Substitutions in a minibinder against protein arsC

The target is protein arsC: MTPSVLFVCVHNAGRSQMAAGWLRHLAGDAVEVRSAGSQPGERVNPAAVDAMAEVGIDISDQRPKVLTADAVEASDVVITMGCRDACPVFPGTRYLDWQLDDPAGKGVESVRPIRDEIERRIRGLLAELGVSSPA

The starting design is a 64-residue minibinder: EKTLFDQLKELAKESKDADEFLELLKKNLDPPYRDEYQEQFSGMKEERAAEMIFNQFKMMRNAR

Here is the predicted structure of the unmutated complex.
Amino acid sequence: MTPSVLFVCVHNAGRSQMAAGWLRHLAGDAVEVRSAGSQPGERVNPAAVDAMAEVGIDISDQRPKVLTADAVEASDVVITMGCRDACPVFPGTRYLDWQLDDPAGKGVESVRPIRDEIERRIRGLLAELGVSSPA
Amino acid sequence: EKTLFDQLKELAKESKDADEFLELLKKNLDPPYRDEYQEQFSGMKEERAAEMIFNQFKMMRNAR
């Protein structure tokens, strides 16, 4: 009965990595967390790594990875993040779309508001899933 | 037996674009399937969900 959440953006280098980082940090073993991109980049966005490190979350060891139909089918909830990319649609999977600014090409100062909006949305998601979140 | 996804596929085949698909969904999705649809897609704007679903089934309009 562990919910499984998949975050999808274009490159899997910024938004979806920060979201996955927040959810892993706040929920631990209570949620299975995945992320992917429709056109994965070569590495996690360094400004996103730095912004997350400021709040005590390490995503520096993550790698962008391609979105697969298997990952979508395995997930209870799939959250797309301001991208128009095709996402496979399966029975029984719940789909959400979060409109988030793109951190690509921005310095850490511009990424911080994006990081903080993701935190707010993740805390809302945890409340909806019935998973406790630390203060 | 007919599933929600069977209905979505049929409606997409009858639609020329995602806007028409959305209008057919509103008119033609039977109540049991409407609840299932809402469970899956109510976390997206109607137009976004319709576009995503229509685009997935768009290739099937070209198949035999």

All structures and binding outcomes described here are computed, and none has been measured.

The first mutant combines Q40R and M44Y. Binder Q40, in helix 3, hydrogen-bonds to the backbone of target F90 and T93, rests against P91 and T93, and pairs backbone to backbone with Y95. Binder M44, in the following loop, lies across target Y95, L96 and D97. The mutant is predicted to bind more weakly than the starting design, which remains the running best. It has no reliable modelled pose. Either larger side chain might fit poorly along the target strand, but their effects cannot be separated.

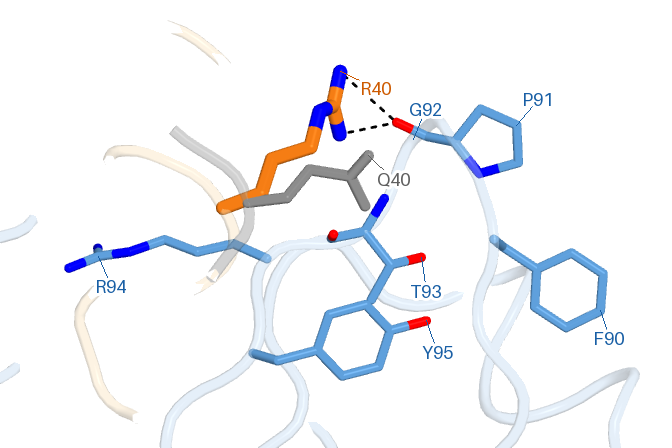
Q40R beside target F90 through Y95, with the old side chain gray, the new one orange and target residues blue. These views use one predicted model apiece and draw its polar contacts as dashes; the description keeps to bonds found in a majority of the models.

Q56H changes a helix 4 glutamine that contacts target P88 and V89 and hydrogen-bonds to the V89 backbone. By the model, this mutant is more likely to bind, and it becomes the running best. Histidine keeps all those contacts, while binder M52 gains one with target C87. The ring may offer the same hydrogen bond from a flatter, less flexible side chain.

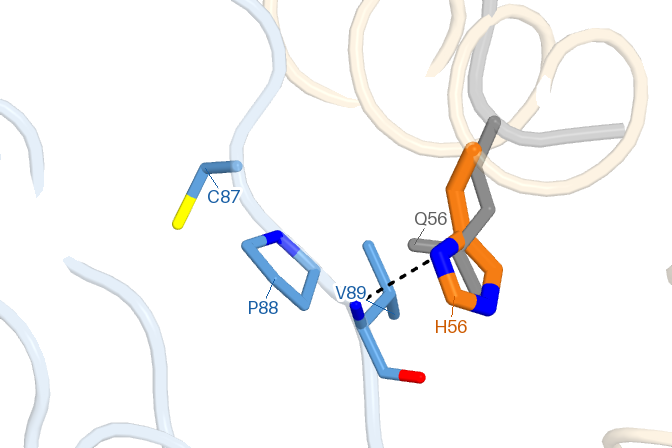
Q56H with target C87, P88 and V89.

G43K puts lysine in the binder loop after helix 3, where glycine makes a backbone-to-backbone hydrogen bond with target D97. Predicted binding is far weaker, so glycine stays. The complex cannot be placed with confidence. Possibly the loop needs a conformation or a close approach that only glycine easily allows.

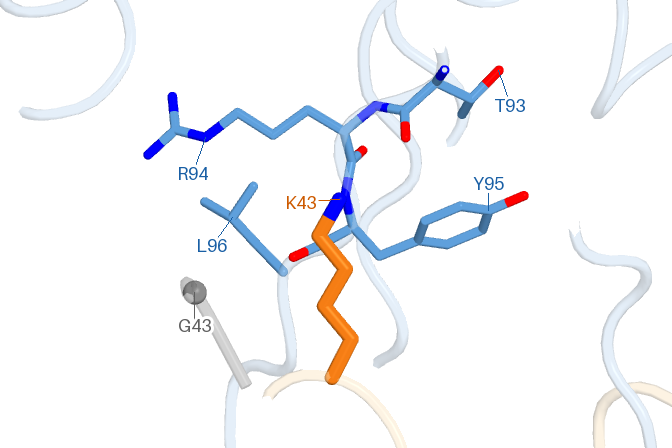
G43K laid onto the earlier design's pose, with target T93 through L96.

F41A replaces a helix 3 phenylalanine that sits against target V89 and Y95. The model makes this mutant much less likely to bind, and it is dropped. No dependable pose emerges, but a methyl group probably cannot fill the ring's space between those two hydrophobic side chains.

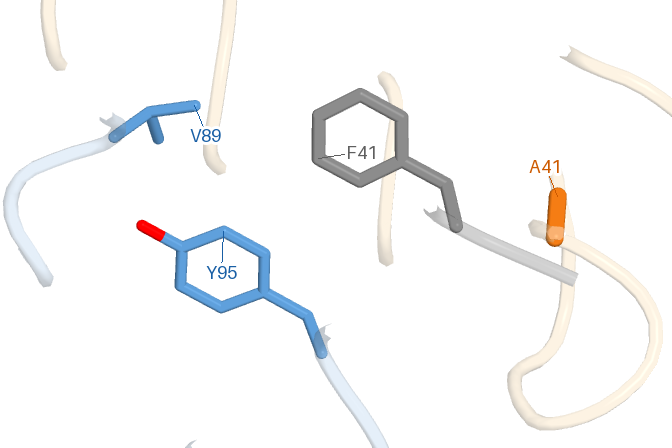
F41A laid onto the earlier design's pose, with target V89 and Y95.

I53T alters a helix 4 residue that only grazes target V89. The mutant is predicted to bind more weakly, and isoleucine is retained. Threonine grazes V89 too, so the contacts do not explain the loss. A smaller, more polar residue may loosen the binder's own packing.

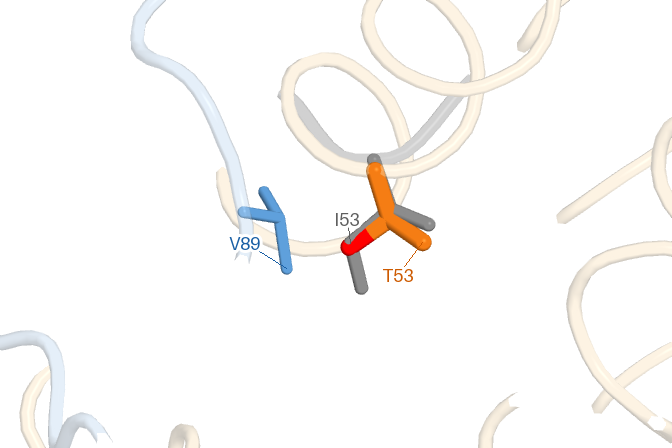
I53T near target V89.

G43Y returns to the loop glycine that bonds to the backbone of target D97. This mutant is far less likely to bind, by the model, and is set aside. Its pose is uncertain. With lysine and tyrosine both costly, the trouble seems to lie in losing glycine more than in any one kind of side chain.

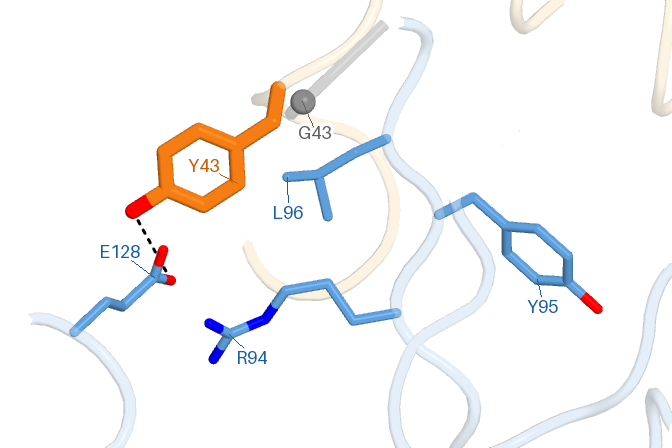
G43Y with target R94, Y95, L96 and E128.

D30P falls in a binder loop, at a position without lasting target contact. Predicted binding is about the same, and the running best stands. Proline also stays off the target, and although binder I53 now settles against target V89, that brings no evident benefit.

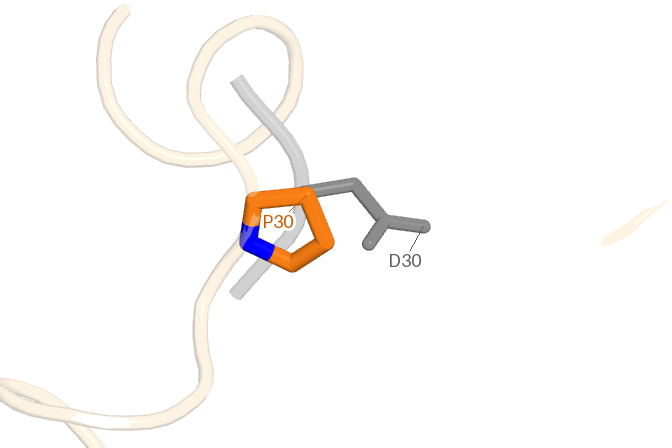
D30P, with no target residue close enough to draw.

Q38K adds a positive charge in helix 3, where the glutamine has no steady partner on the target. The model finds binding about as likely as before, so the substitution is not kept. Lysine finds no partner either, which probably explains the indifference.

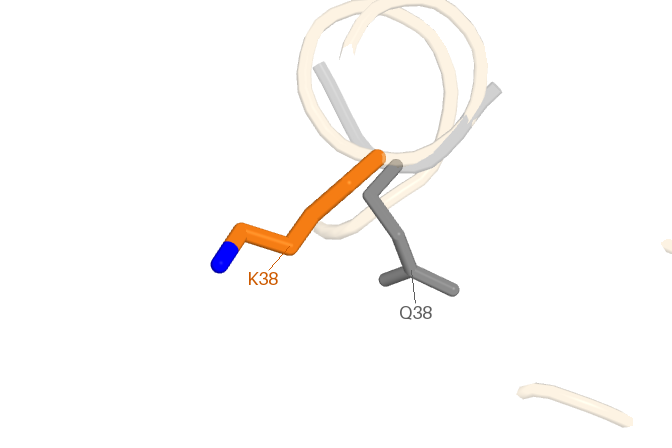
Q38K, with no target residue in drawing range.

M59I swaps a helix 4 methionine that just brushes target A86. There is no real change in predicted binding, and methionine stays. Isoleucine brushes A86 in the same way, and binder I53 again gains contact with target V89. This edge of the interface appears to accept either hydrophobic residue.

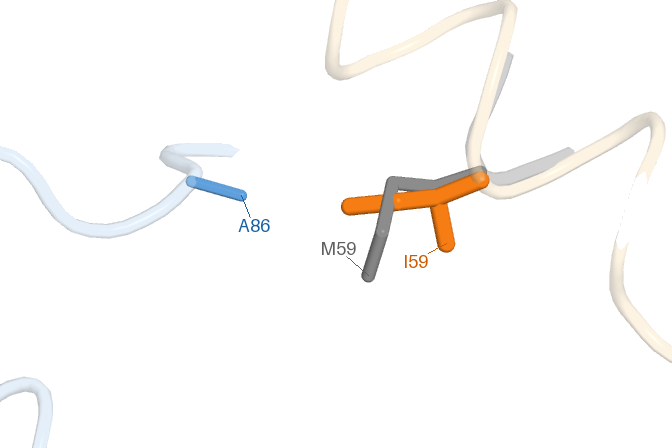
M59I beside target A86.

H56Y replaces the histidine that lies against target P88 and V89 and bonds to the V89 backbone. The mutant is predicted to bind about as tightly, leaving H56 in the running best. Tyrosine loses the hydrogen bond but covers target C87 as well as P88 and V89, so wider packing may make up the difference.

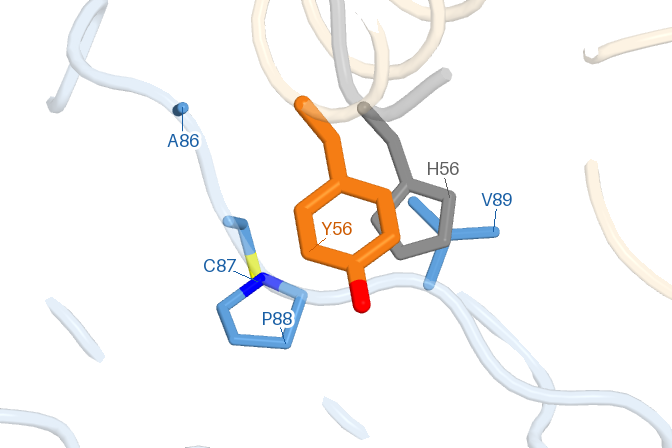
H56Y with target A86 through V89.

G43N tries asparagine at the glycine whose backbone pairs with target D97. By the model it is less likely to bind, and G43 remains. Asparagine hydrogen-bonds to target R94 and contacts L96, but the D97 backbone bond is gone. The new contacts may be why it costs less than lysine or tyrosine, though they apparently cannot replace the backbone fit of glycine.

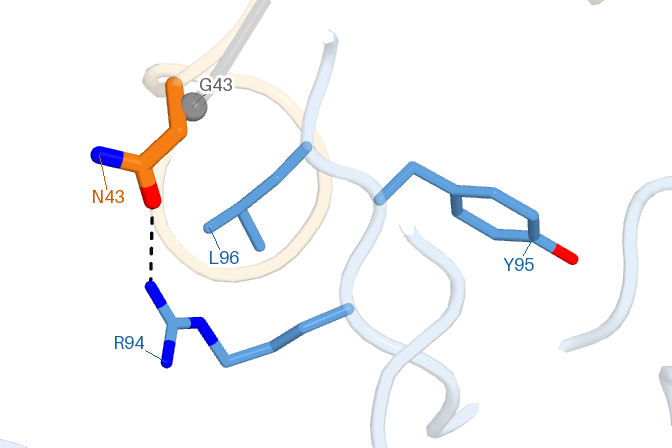
G43N with target R94, Y95 and L96.

A12S adds a hydroxyl to a helix 1 residue that has no stable contact with the target. The mutant is predicted to bind more tightly and takes over as the running best. Serine makes no stable target contact either, so the interface offers no explanation.

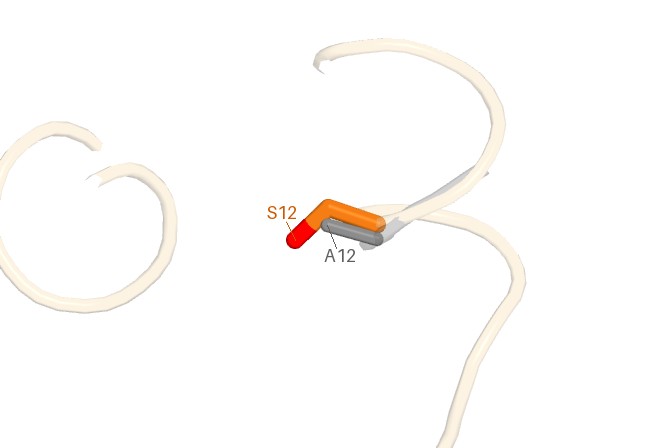
A12S, with no target residue near enough to show.

F5M and E39R come together. Binder F5, in helix 1, leans on target V89, F90 and P91, while binder E39, in helix 3, only skims target R94. The pair makes binding more likely, by the model, and both are carried forward. M5 keeps the same three contacts, R39 still skims R94, and binder Q40 gains contact with target G92. Flexible methionine might fit this hydrophobic loop better, or the charge reversal might matter, but neither substitution is tested alone.

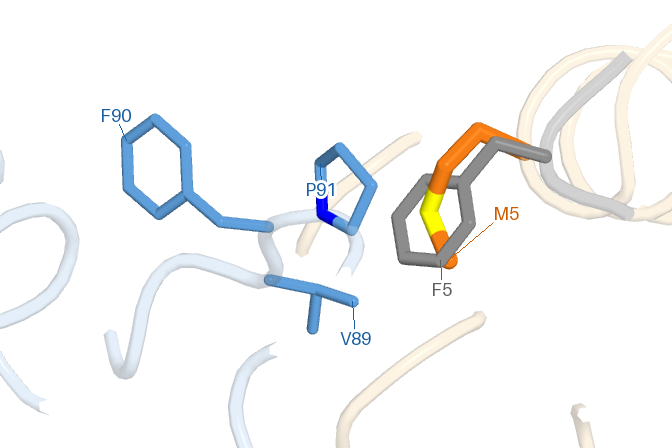
F5M with target V89, F90 and P91.

Q40Y replaces the glutamine that bonds to the backbone of target F90, T93 and Y95 and now touches P91, G92 and T93. The prediction is for much weaker binding, so glutamine stays. Tyrosine keeps the backbone pairing with Y95, touches P91 and G92, and bonds to the G92 backbone, but loses the bonds to F90 and T93. One hydroxyl on a rigid ring probably cannot stand in for an amide that reaches several backbone groups.

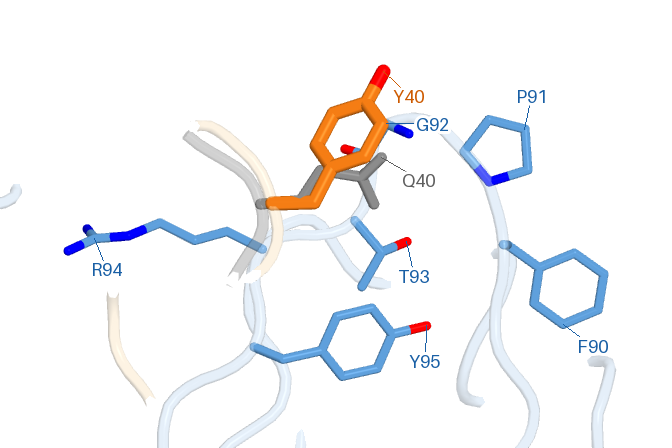
Q40Y with target F90 through Y95.

F54Y changes a helix 4 phenylalanine with no persistent target contact. Binding is about equally likely, by the model, and F54 is retained. Tyrosine does not engage the target either, and the binder seems to tolerate its hydroxyl.

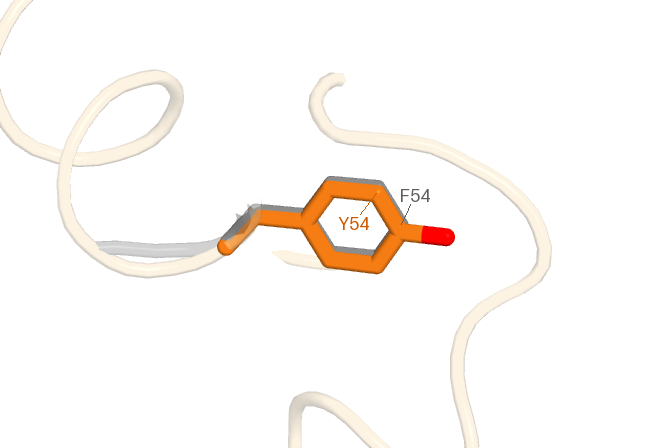
F54Y, with no target residue close enough to draw.

K58E reverses a charge in helix 4, at a lysine that makes no regular contact with the target. Predicted binding hardly moves, and the running best is unchanged. Glutamate also lacks a target partner, suggesting that charge matters little here.

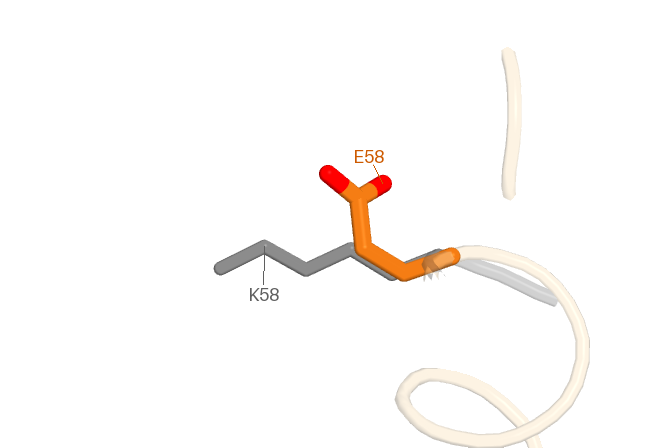
K58E, with no target residue in drawing range.

P32E replaces a proline early in helix 3 that has no steady target contact. This mutant is predicted to bind more tightly, and it becomes the running best. Glutamate has no steady contact either, so any effect is probably indirect. A negative charge near the start of a helix can stabilize it, which is one possible reason.

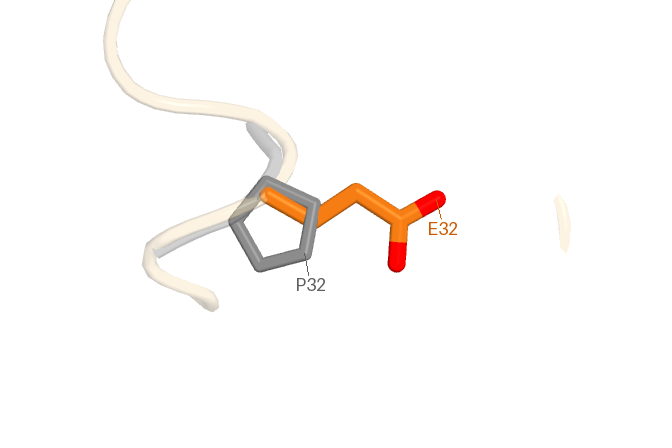
P32E, with no target residue near enough to show.

Q40V shortens the glutamine whose side chain by now bonds to the backbone of target F90, G92 and T93 and lies along P91 through T93. The mutant is far less likely to bind, by the model, and is discarded. Valine touches target P91 and Y95 and keeps the backbone pairing with Y95, but its side chain cannot form hydrogen bonds. Binder R48 regains a salt bridge to target D97 that the starting design had, apparently too little to compensate. As with tyrosine, losing the amide's bonds is the likely cause.

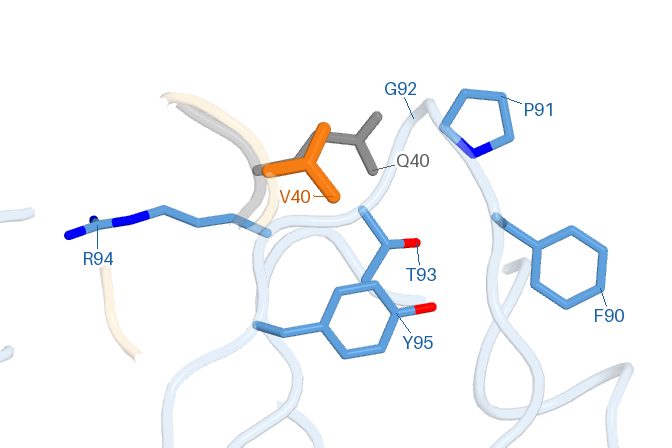
Q40V with target F90 through Y95.

The overall best design carries F5M, A12S, P32E, E39R and Q56H, and is predicted to bind far more tightly than the start.

Its sequence is: EKTLMDQLKELSKESKDADEFLELLKKNLDPEYRDEYQRQFSGMKEERAAEMIFNHFKMMRNAR

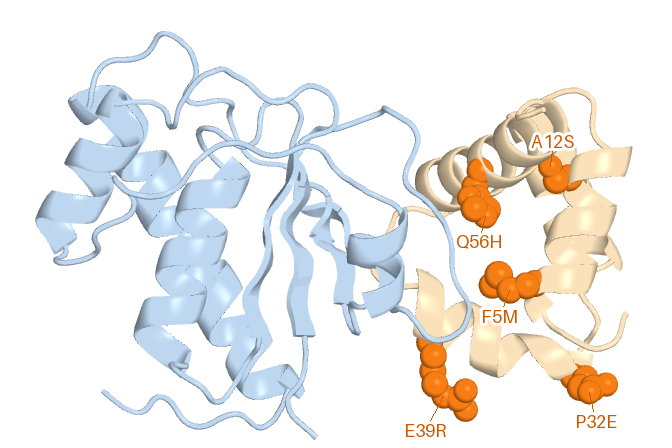
The whole final complex, with the target pale blue, the binder pale orange and side chains that differ from the start as orange spheres.

The predictions favor a binder that satisfies the exposed target backbone from F90 to D97. That calls for glutamine at binder position 40, whose amide bonds to target F90, G92 and T93 while its backbone pairs with Y95, and glycine at 43, pairing with target D97.

They also favor hydrophobic cover around target V89 and Y95. Binder F41 sets an aromatic ring against both, M52 reaches both plus C87, and M5 covers V89 through P91, as phenylalanine also can. At binder position 56, histidine and tyrosine serve about equally against target P88 and V89. Binder M44 on target Y95 through D97, R48 on the C83 backbone and M59 on A86 complete the interface, though M44, R48 and M52 are never varied alone.

The substitutions to avoid, by these predictions, are those that remove the amide at binder position 40, shrink the ring at 41 to a methyl, add a side chain at 43 or put a small polar residue at 53. Positions off the interface deserve attention too, since serine at 12 and glutamate at 32 each improve predicted binding without steady target contact.